Engineer: The target is a HicA family addiction module toxin from Bacteroidales: MKVLKVKVVMTILEANGWIHVRTRGDHWIYRKEGEARPIPVPGNPNDDLAIGTLKSIFRQAGITDEDLKNY

The starting antibody Fv is: VH: EVKLEESGGGLVQAGGSMKLSCVASGFTFSEHGMNWVRQSPEKGLEWVAEIKSKSKGYATHYAESVKGRFSISRDDSRSTVYLQMNNLRAEDTGIYYCTRNLEYTPNLKSYWGQGTSVTVSS VL: DIVLTQSPASLAVSPGQRATISCRPSESLLVVNRNFLNWFQQKPGQPPKLLIYAASKLASGVPARFTGSGSGTDFSLNIHPMEEDDIAMYFCQQTFSSRRTFGGGTKLEIK

Co-folded model of the target and the binder:
Amino acid sequence: MKVLKVKVVMTILEANGWIHVRTRGDHWIYRKEGEARPIPVPGNPNDDLAIGTLKSIFRQAGITDEDLKNY
Amino acid sequence: EVKLEESGGGLVQAGGSMKLSCVASGFTFSEHGMNWVRQSPEKGLEWVAEIKSKSKGYATHYAESVKGRFSISRDDSRSTVYLQMNNLRAEDTGIYYCTRNLEYTPNLKSYWGQGTSVTVSS
Amino acid sequence: DIVLTQSPASLAVSPGQRATISCRPSESLLVVNRNFLNWFQQKPGQPPKLLIYAASKLASGVPARFTGSGSGTDFSLNIHPMEEDDIAMYFCQQTFSSRRTFGGGTKLEIK
């Protein structure tokens, strides 16, 4: 898995039905209907995300390698 | 009521050092990223540095013009953000504002201090 | 760094008329349907105050005569009707990058 910019992560989340609902504590808060827990995404759009954070976000979002193949 | 109060400015010779402080109140300081922004007649508004909240591991970012010379830090127990400025240059002269990162909520407002003046003499 | 080119540098507008200020970033500030562009007002002796965020959304307490528009690499701030209380410096700002930058500013005066 390569390093991705926050803007790419935001794009992937929204393509998978996650909606930005607010910002809290320097995090963009995403929610999806039917999902109990929100996903916090740190950083500004042009920032790189650390791979550990990236893996955590995709795991929480249920985003698979198949979902990521075009990014 | 959110308040930000800067201090520590003044006159300093080129090549010198100075440390600015900004004391915050009226919000849970540790949950918010903080910035320094400076202003001069010649350059207008210029973002200087950011330190993220505790949940973001206190990550820091700097403007290219100050990288390697300035260091931003915070003490959450004192609700205070600092700017250590080293190897000061004439172009660092200006008013230095402390600001809080924007929180995108229905009642969104910006929060800035009144600023502290820094003059770097040659 | 993202350069924000703001024009004009100075503008004088008669009361009741329309003031228009342009901001053109060196690269697109758009992610999906959100623009990472803010507008600030600064009156003499005061710190800047947020007017518009996300290119077009009003900050708390800002009158509806302020309108932000545009997307990507072309943005505008409109003030209509112009009032004496609007005499100030105006700056656009991008937050697309953690290395935020501001436009050079526009001085707005009453004609």
């Amino acid at each position: 898995m390569k390093v991705l910019k926050v803007k790419v992560v935001m794009t992937i989340l929204e393509a998978n039905g996650w909606i930005h609902v607010r910002t809290r504590g320097d995090h963009w808060i995403y929610r999806k209907e039917g999902e109990a827990r929100p996903i916090p995404v740190p950083g500004n759009p042009n920032d790189d995300l650390a791979i550990g954070t990236l893996k955590s976000i995709f795991r929480q979002a249920g985003i698979t390698d198949e979902d990521l193949k075009n990014y | 009521e959110v308040k930000l109060e800067e201090s520590g400015g003044g006159l300093v010779q080129a090549g010198g050092s100075m440390k600015l402080s900004c004391v915050a109140s009226g919000f849970t300081f540790s949950e918010h990223g903080m910035n320094w922004v400076r202003q001069s007649p010649e350059k207008g508004l210029e973002w200087v540095a950011e330190i993220k909240s505790k949940s973001k591991g206190y990550a820091t970012h700097y403007a290219e013009s100050v990288k390697g010379r300035f260091s931003i830090s915070r003490d959450d127990s004192r609700s205070t953000v600092y700017l250590q400025m080293n190897n000061l240059r004439a172009e660092d002269t200006g008013i230095y504002y402390c600001t809080r990162n924007l929180e995108y909520t229905p009642n969104l407002k910006s929060y800035w201090g009144q600023g502290t003046s820094v003059t770097v003499s040659s | 760094d993202i350069v924000l080119t703001q024009s004009p540098a100075s503008l004088a507008v008669s009361p009741g008329q329309r003031a228009t200020i342009s901001c053109r970033p060196s690269e697109s500030l758009l992610v999906v349907n959100r623009n990472f562009l803010n507008w600030f007002q600064q009156k003499p002796g005061q710190p800047p105050k947020l007017l518009i965020y996300a290119a077009s959304k009003l900050a708390s307490g800002v009158p509806a005569r302020f309108t932000g528009s545009g997307s990507g690499t072309d943005f505008s701030l409109n003030i209509h009707p112009m009032e004496e209380d609007d005499i100030a410096m105006y700056f656009c700002q991008q937050t697309f990058s953690s290395r935020r930058t501001f436009g050079g500013g526009t001085k707005l005066e009453i004609k």

Analyst: All structures and binding effects here are computed, not measured.

Engineer: Numbering sequentially along the heavy chain (HC) and light chain (LC), round one makes LC N to H at position 33 and T to Q at position 95. What happens?

Analyst: LC N33 grazes target E14, and T95 has a backbone hydrogen bond with target N44. The pair is predicted to be very harmful. No reliable pose emerges to explain why.

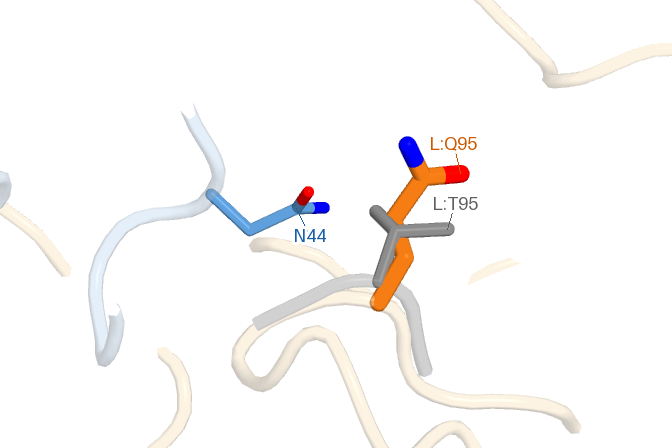
LC T to Q at position 95, with the old side chain gray, the new one orange and target N44 blue. Dashes in these pictures mark polar contacts in a single prediction; the description keeps to bonds found in a majority of the models.

Engineer: What about LC V to M at position 32 with F to Y at position 96?

Analyst: The valine rests against target T11 and E14. The phenylalanine contacts target K7, P45 and N46, sharing a backbone hydrogen bond with the last. These mutations are expected to hurt badly, and the binder's placement becomes uncertain.

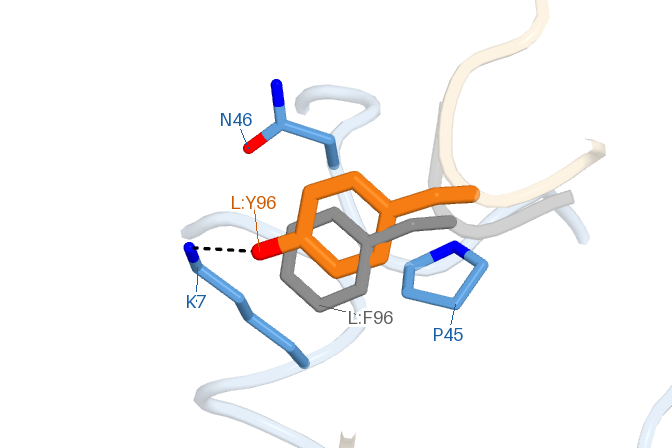
LC F to Y at position 96, with target K7, P45 and N46.

Engineer: And LC V to K at position 32 with R to L at position 34?

Analyst: The valine meets target T11 and E14, the arginine target W28. The prediction is a strongly destabilized complex, with no trustworthy pose. Lysine may be a poor substitute for a compact group against the target helix.

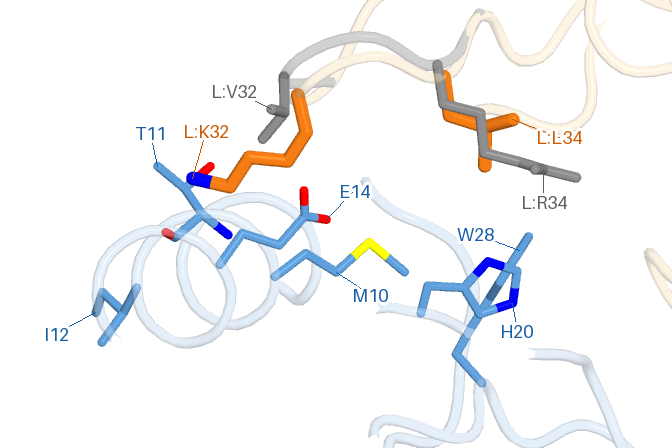
LC V to K at position 32 and R to L at position 34, overlaid on the earlier pose near target T11, E14 and W28.

Engineer: Next is HC K to R at position 52 with LC F to L at position 96.

Analyst: The lysine touches target D26 and hydrogen bonds to N44, while the phenylalanine covers target K7, P45 and N46. This is also predicted to do great harm. The structure is too uncertain to implicate either mutation.

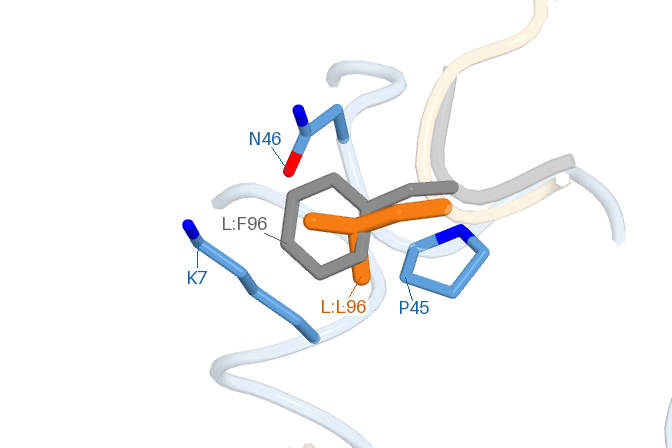
LC F to L at position 96, with target K7, P45 and N46.

Engineer: How do HC N to Q at position 101 and Y to R at position 104 fare?

Analyst: The asparagine hydrogen bonds to target D26, and the tyrosine lies against target T23 and W28. Replacing both is expected to hurt. Without a dependable pose, the cause stays open.

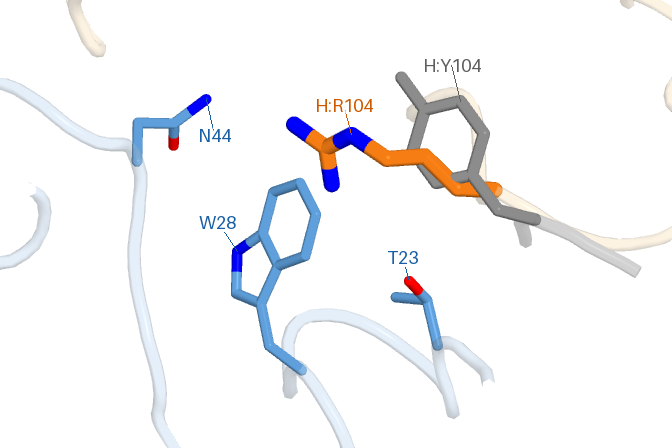
HC Y to R at position 104, with target T23, W28 and N44.

Engineer: Round six pairs HC L to G at position 102 with LC R to K at position 34.

Analyst: The leucine only brushes target T23, and the arginine leans on target W28. The pair is predicted to be helpful and becomes the baseline. Glycine makes no steady contact, the lysine reaches target H20 as well as W28, and HC T105 now meets target R22. Glycine's flexibility may let the loop settle differently, though neither mutation is isolated.

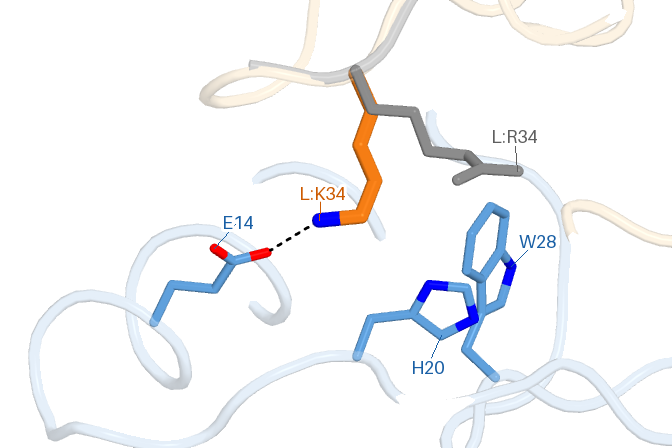
LC R to K at position 34, with target E14, H20 and W28.

Engineer: From there, what about LC K to W at position 34 and S to Y at position 97?

Analyst: The lysine contacts target H20 and W28, and the serine skims target N44 and N46. This is predicted to destabilize the complex severely. Two large rings might crowd the interface, but no reliable pose shows that.

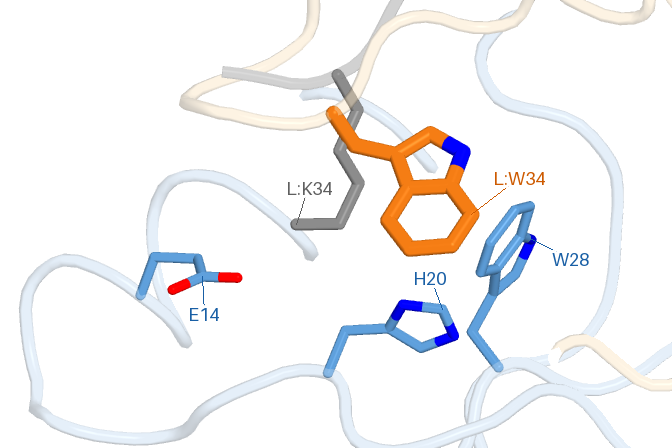
LC K to W at position 34, with target E14, H20 and W28.

Engineer: And LC V to P at position 32 with F to Y at position 96?

Analyst: The valine still sits on target T11 and E14, the phenylalanine on target K7, P45 and N46. The combination is expected to hurt greatly. Tyrosine hydrogen bonds to target K7, but proline retains only target T11. Lost helix contact or a constrained loop could be responsible.

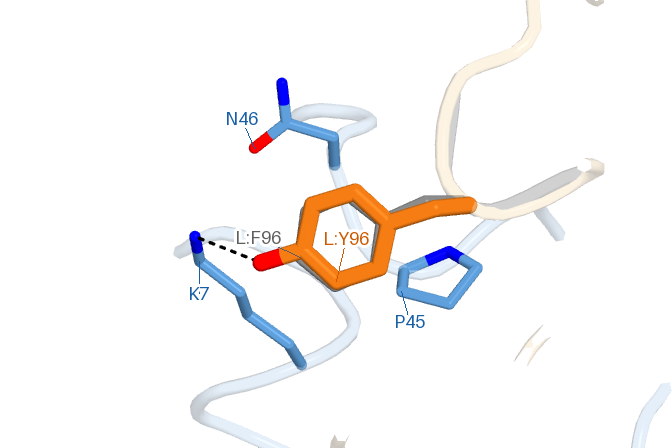
LC F to Y at position 96, with target K7, P45 and N46.

Engineer: What does HC K to D at position 56 do alone?

Analyst: The lysine lies against target D26, H27 and P42. Aspartate is predicted to stabilize the complex and joins the baseline. It hydrogen bonds to target H27, which plausibly outweighs sitting near the like charge of target D26.

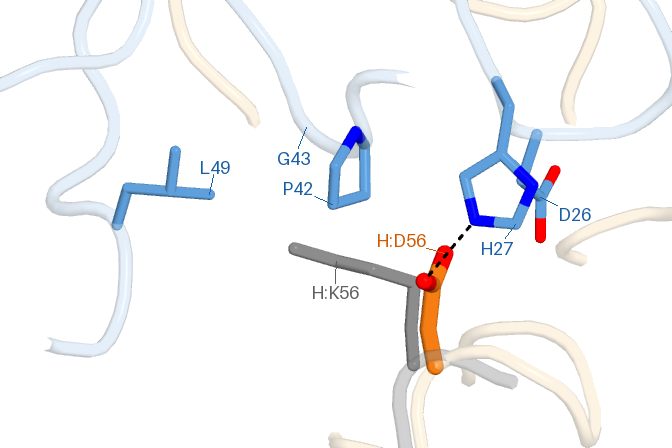
HC K to D at position 56, with target D26, H27 and P42.

Engineer: Round ten combines HC Y to W at position 104 with LC F to Y at position 96.

Analyst: In this baseline, HC Y104 touches target W28, and LC F96 touches target P45 and N46. The mutations are expected to help, and both carry forward. Those contacts persist, while LC Y96 adds packing and a hydrogen bond with target K7. Either ring could contribute. The tyrosine's presence here suggests that its earlier setbacks owe more to the mutations at LC position 32.

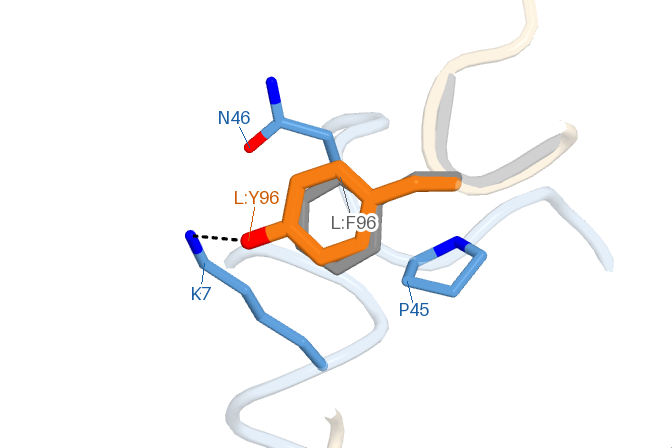
LC F to Y at position 96, with target K7, P45 and N46.

Engineer: What about HC E to D at position 31?

Analyst: The glutamate hardly reaches target G25 and D26. Shortening it is predicted to be harmless but no gain, so the baseline stands. Aspartate is equally peripheral, which probably explains that.

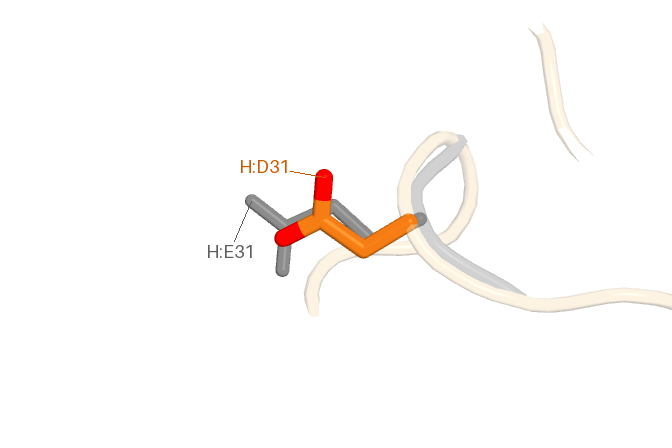
HC E to D at position 31, with no target residue close enough to draw.

Engineer: And HC G to R at position 33?

Analyst: The glycine's backbone hydrogen bonds to target D26. Arginine is predicted to be harmful. Yet it keeps that bond, adding a salt bridge to target D26 and a hydrogen bond to N44. The contacts don't explain the result.

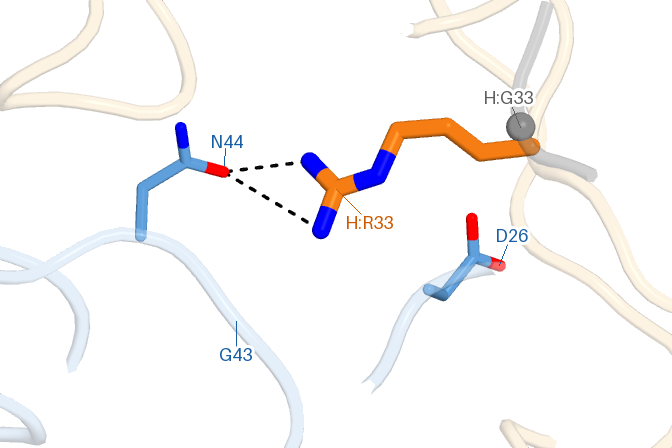
HC G to R at position 33, with target D26, G43 and N44.

Engineer: Next comes LC S to L at position 98.

Analyst: The serine touches target N44 and hydrogen bonds to D47 through both backbone and side chain. Strong destabilization is predicted. Leucine keeps the backbone bond but sets a nonpolar group against target D47, so losing the hydroxyl is the likely cost.

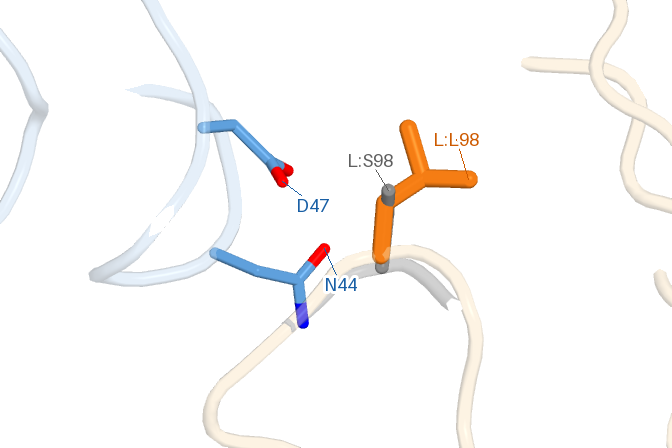
LC S to L at position 98, with target N44 and D47.

Engineer: What about HC D to N at position 56 with LC S to Y at position 98?

Analyst: The aspartate bonds to target H27, the serine to target D47. This pair is expected to hurt substantially. Both side-chain bonds disappear, and new backbone bonds to target T23 and D26 apparently cannot compensate. Tyrosine's hydroxyl probably extends too far to replace serine's.

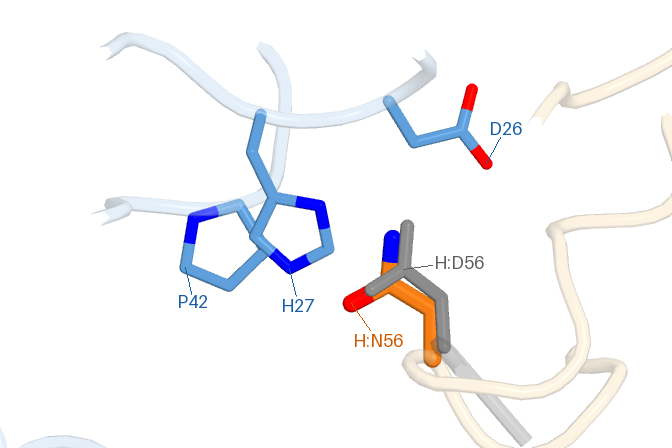
HC D to N at position 56, with target D26, H27 and P42.

Engineer: And LC Y to L at position 96 with S to T at position 97?

Analyst: The tyrosine engages target K7, P45 and N46, while the serine grazes target N44, N46 and D47. The predicted effect is harmful. Threonine settles against target N46, but leucine loses target K7 and LC V31 loses target M10, possibly loosening the hold on the helix.

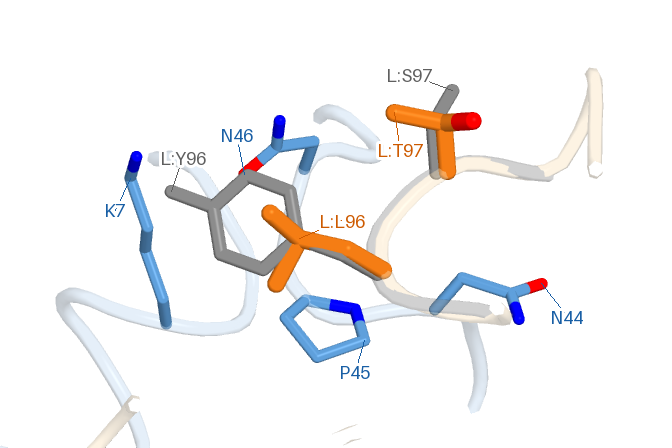
LC Y to L at position 96 and S to T at position 97, with target K7, N44, P45 and N46.

Engineer: Round sixteen makes HC D to S at position 56 and LC R to L at position 100.

Analyst: The aspartate bonds to target H27, and the arginine just reaches target N44. Together the mutations are predicted to destabilize the complex sharply. Neither replacement holds a steady contact, and HC W104 leaves target W28 as its loop rearranges. These losses may all contribute.

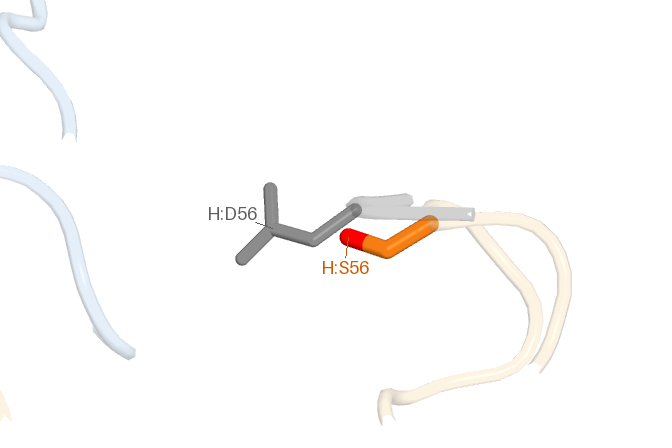
HC D to S at position 56, with the old binder overlaid on the new pose and no target residue close enough to draw.

Engineer: How about HC W to R at position 104 with LC K to R at position 34?

Analyst: The tryptophan rests on target W28. The lysine touches target H20 and, in this baseline, forms a salt bridge with target E14. The swap is expected to hurt. Both arginines contact target W28, and HC R104 also bonds to the target backbone at D26 and G43. The lost salt bridge and aromatic packing may matter more.

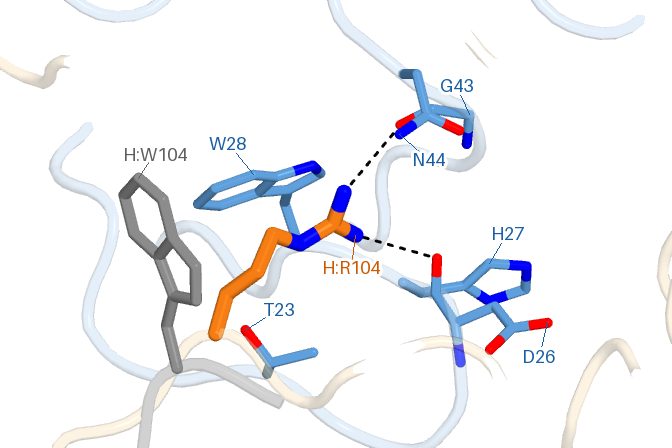
HC W to R at position 104, with target T23, D26, W28 and G43.

Engineer: And HC E to D at position 103 with LC Y to L at position 96?

Analyst: The glutamate hydrogen bonds to target G25's backbone, and the tyrosine engages target K7, P45 and N46. The pair is predicted to be roughly neutral, leaving the baseline unchanged. Aspartate shifts to target T23, and leucine again loses target K7. Either aspartate compensates, or that loss costs less than round fifteen suggests.

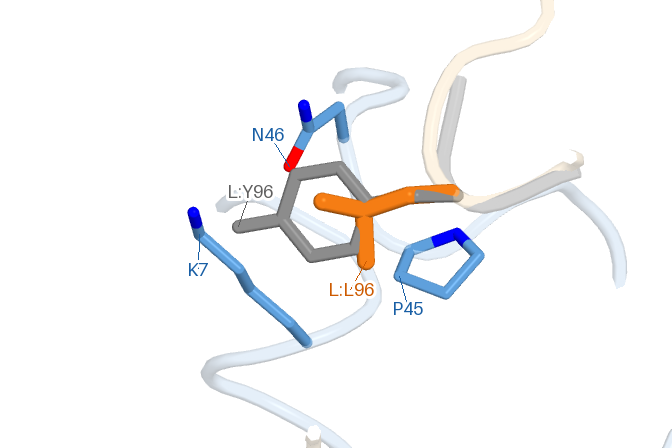
LC Y to L at position 96, with target K7, P45 and N46.

Engineer: Which design comes out best overall?

Analyst: The one from round ten, predicted to be far better than the start. It carries HC D56, G102 and W104 with LC K34 and Y96: VH: EVKLEESGGGLVQAGGSMKLSCVASGFTFSEHGMNWVRQSPEKGLEWVAEIKSKSDGYATHYAESVKGRFSISRDDSRSTVYLQMNNLRAEDTGIYYCTRNGEWTPNLKSYWGQGTSVTVSS VL: DIVLTQSPASLAVSPGQRATISCRPSESLLVVNKNFLNWFQQKPGQPPKLLIYAASKLASGVPARFTGSGSGTDFSLNIHPMEEDDIAMYFCQQTYSSRRTFGGGTKLEIK

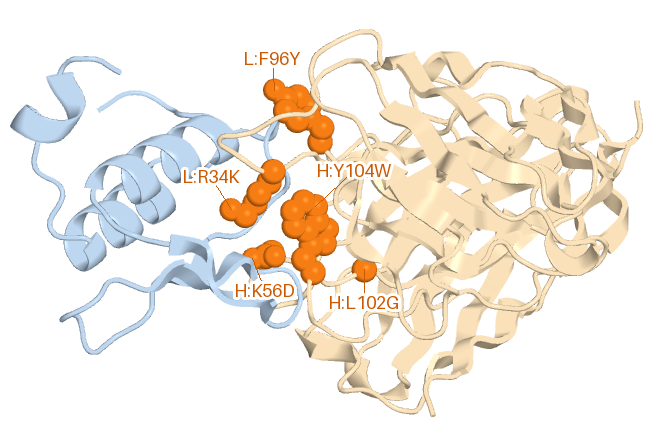
The final complex, with the target pale blue, the binder pale orange and the mutated side chains as orange spheres.

Engineer: So what does this target want from a binder?

Analyst: The predictions favor short polar partners, most clearly HC D56 for target H27 and LC S98 for target D47. HC G33 and N101 hold target D26, while HC K52 and LC T95 bond to target N44.

Paired mutations give more tentative support to an aromatic at HC 104 against target W28, glycine at HC 102, and lysine at LC 34 near target E14 and H20. Valines at LC 31 and 32 cover the target helix. Tyrosine at LC 96 suits target K7, P45 and N46, though leucine is tolerated in one pairing.

The predictions argue against bulk at LC 98, arginine at HC 33 and probably replacing LC V32. Extra contacts alone do not ensure better predicted binding.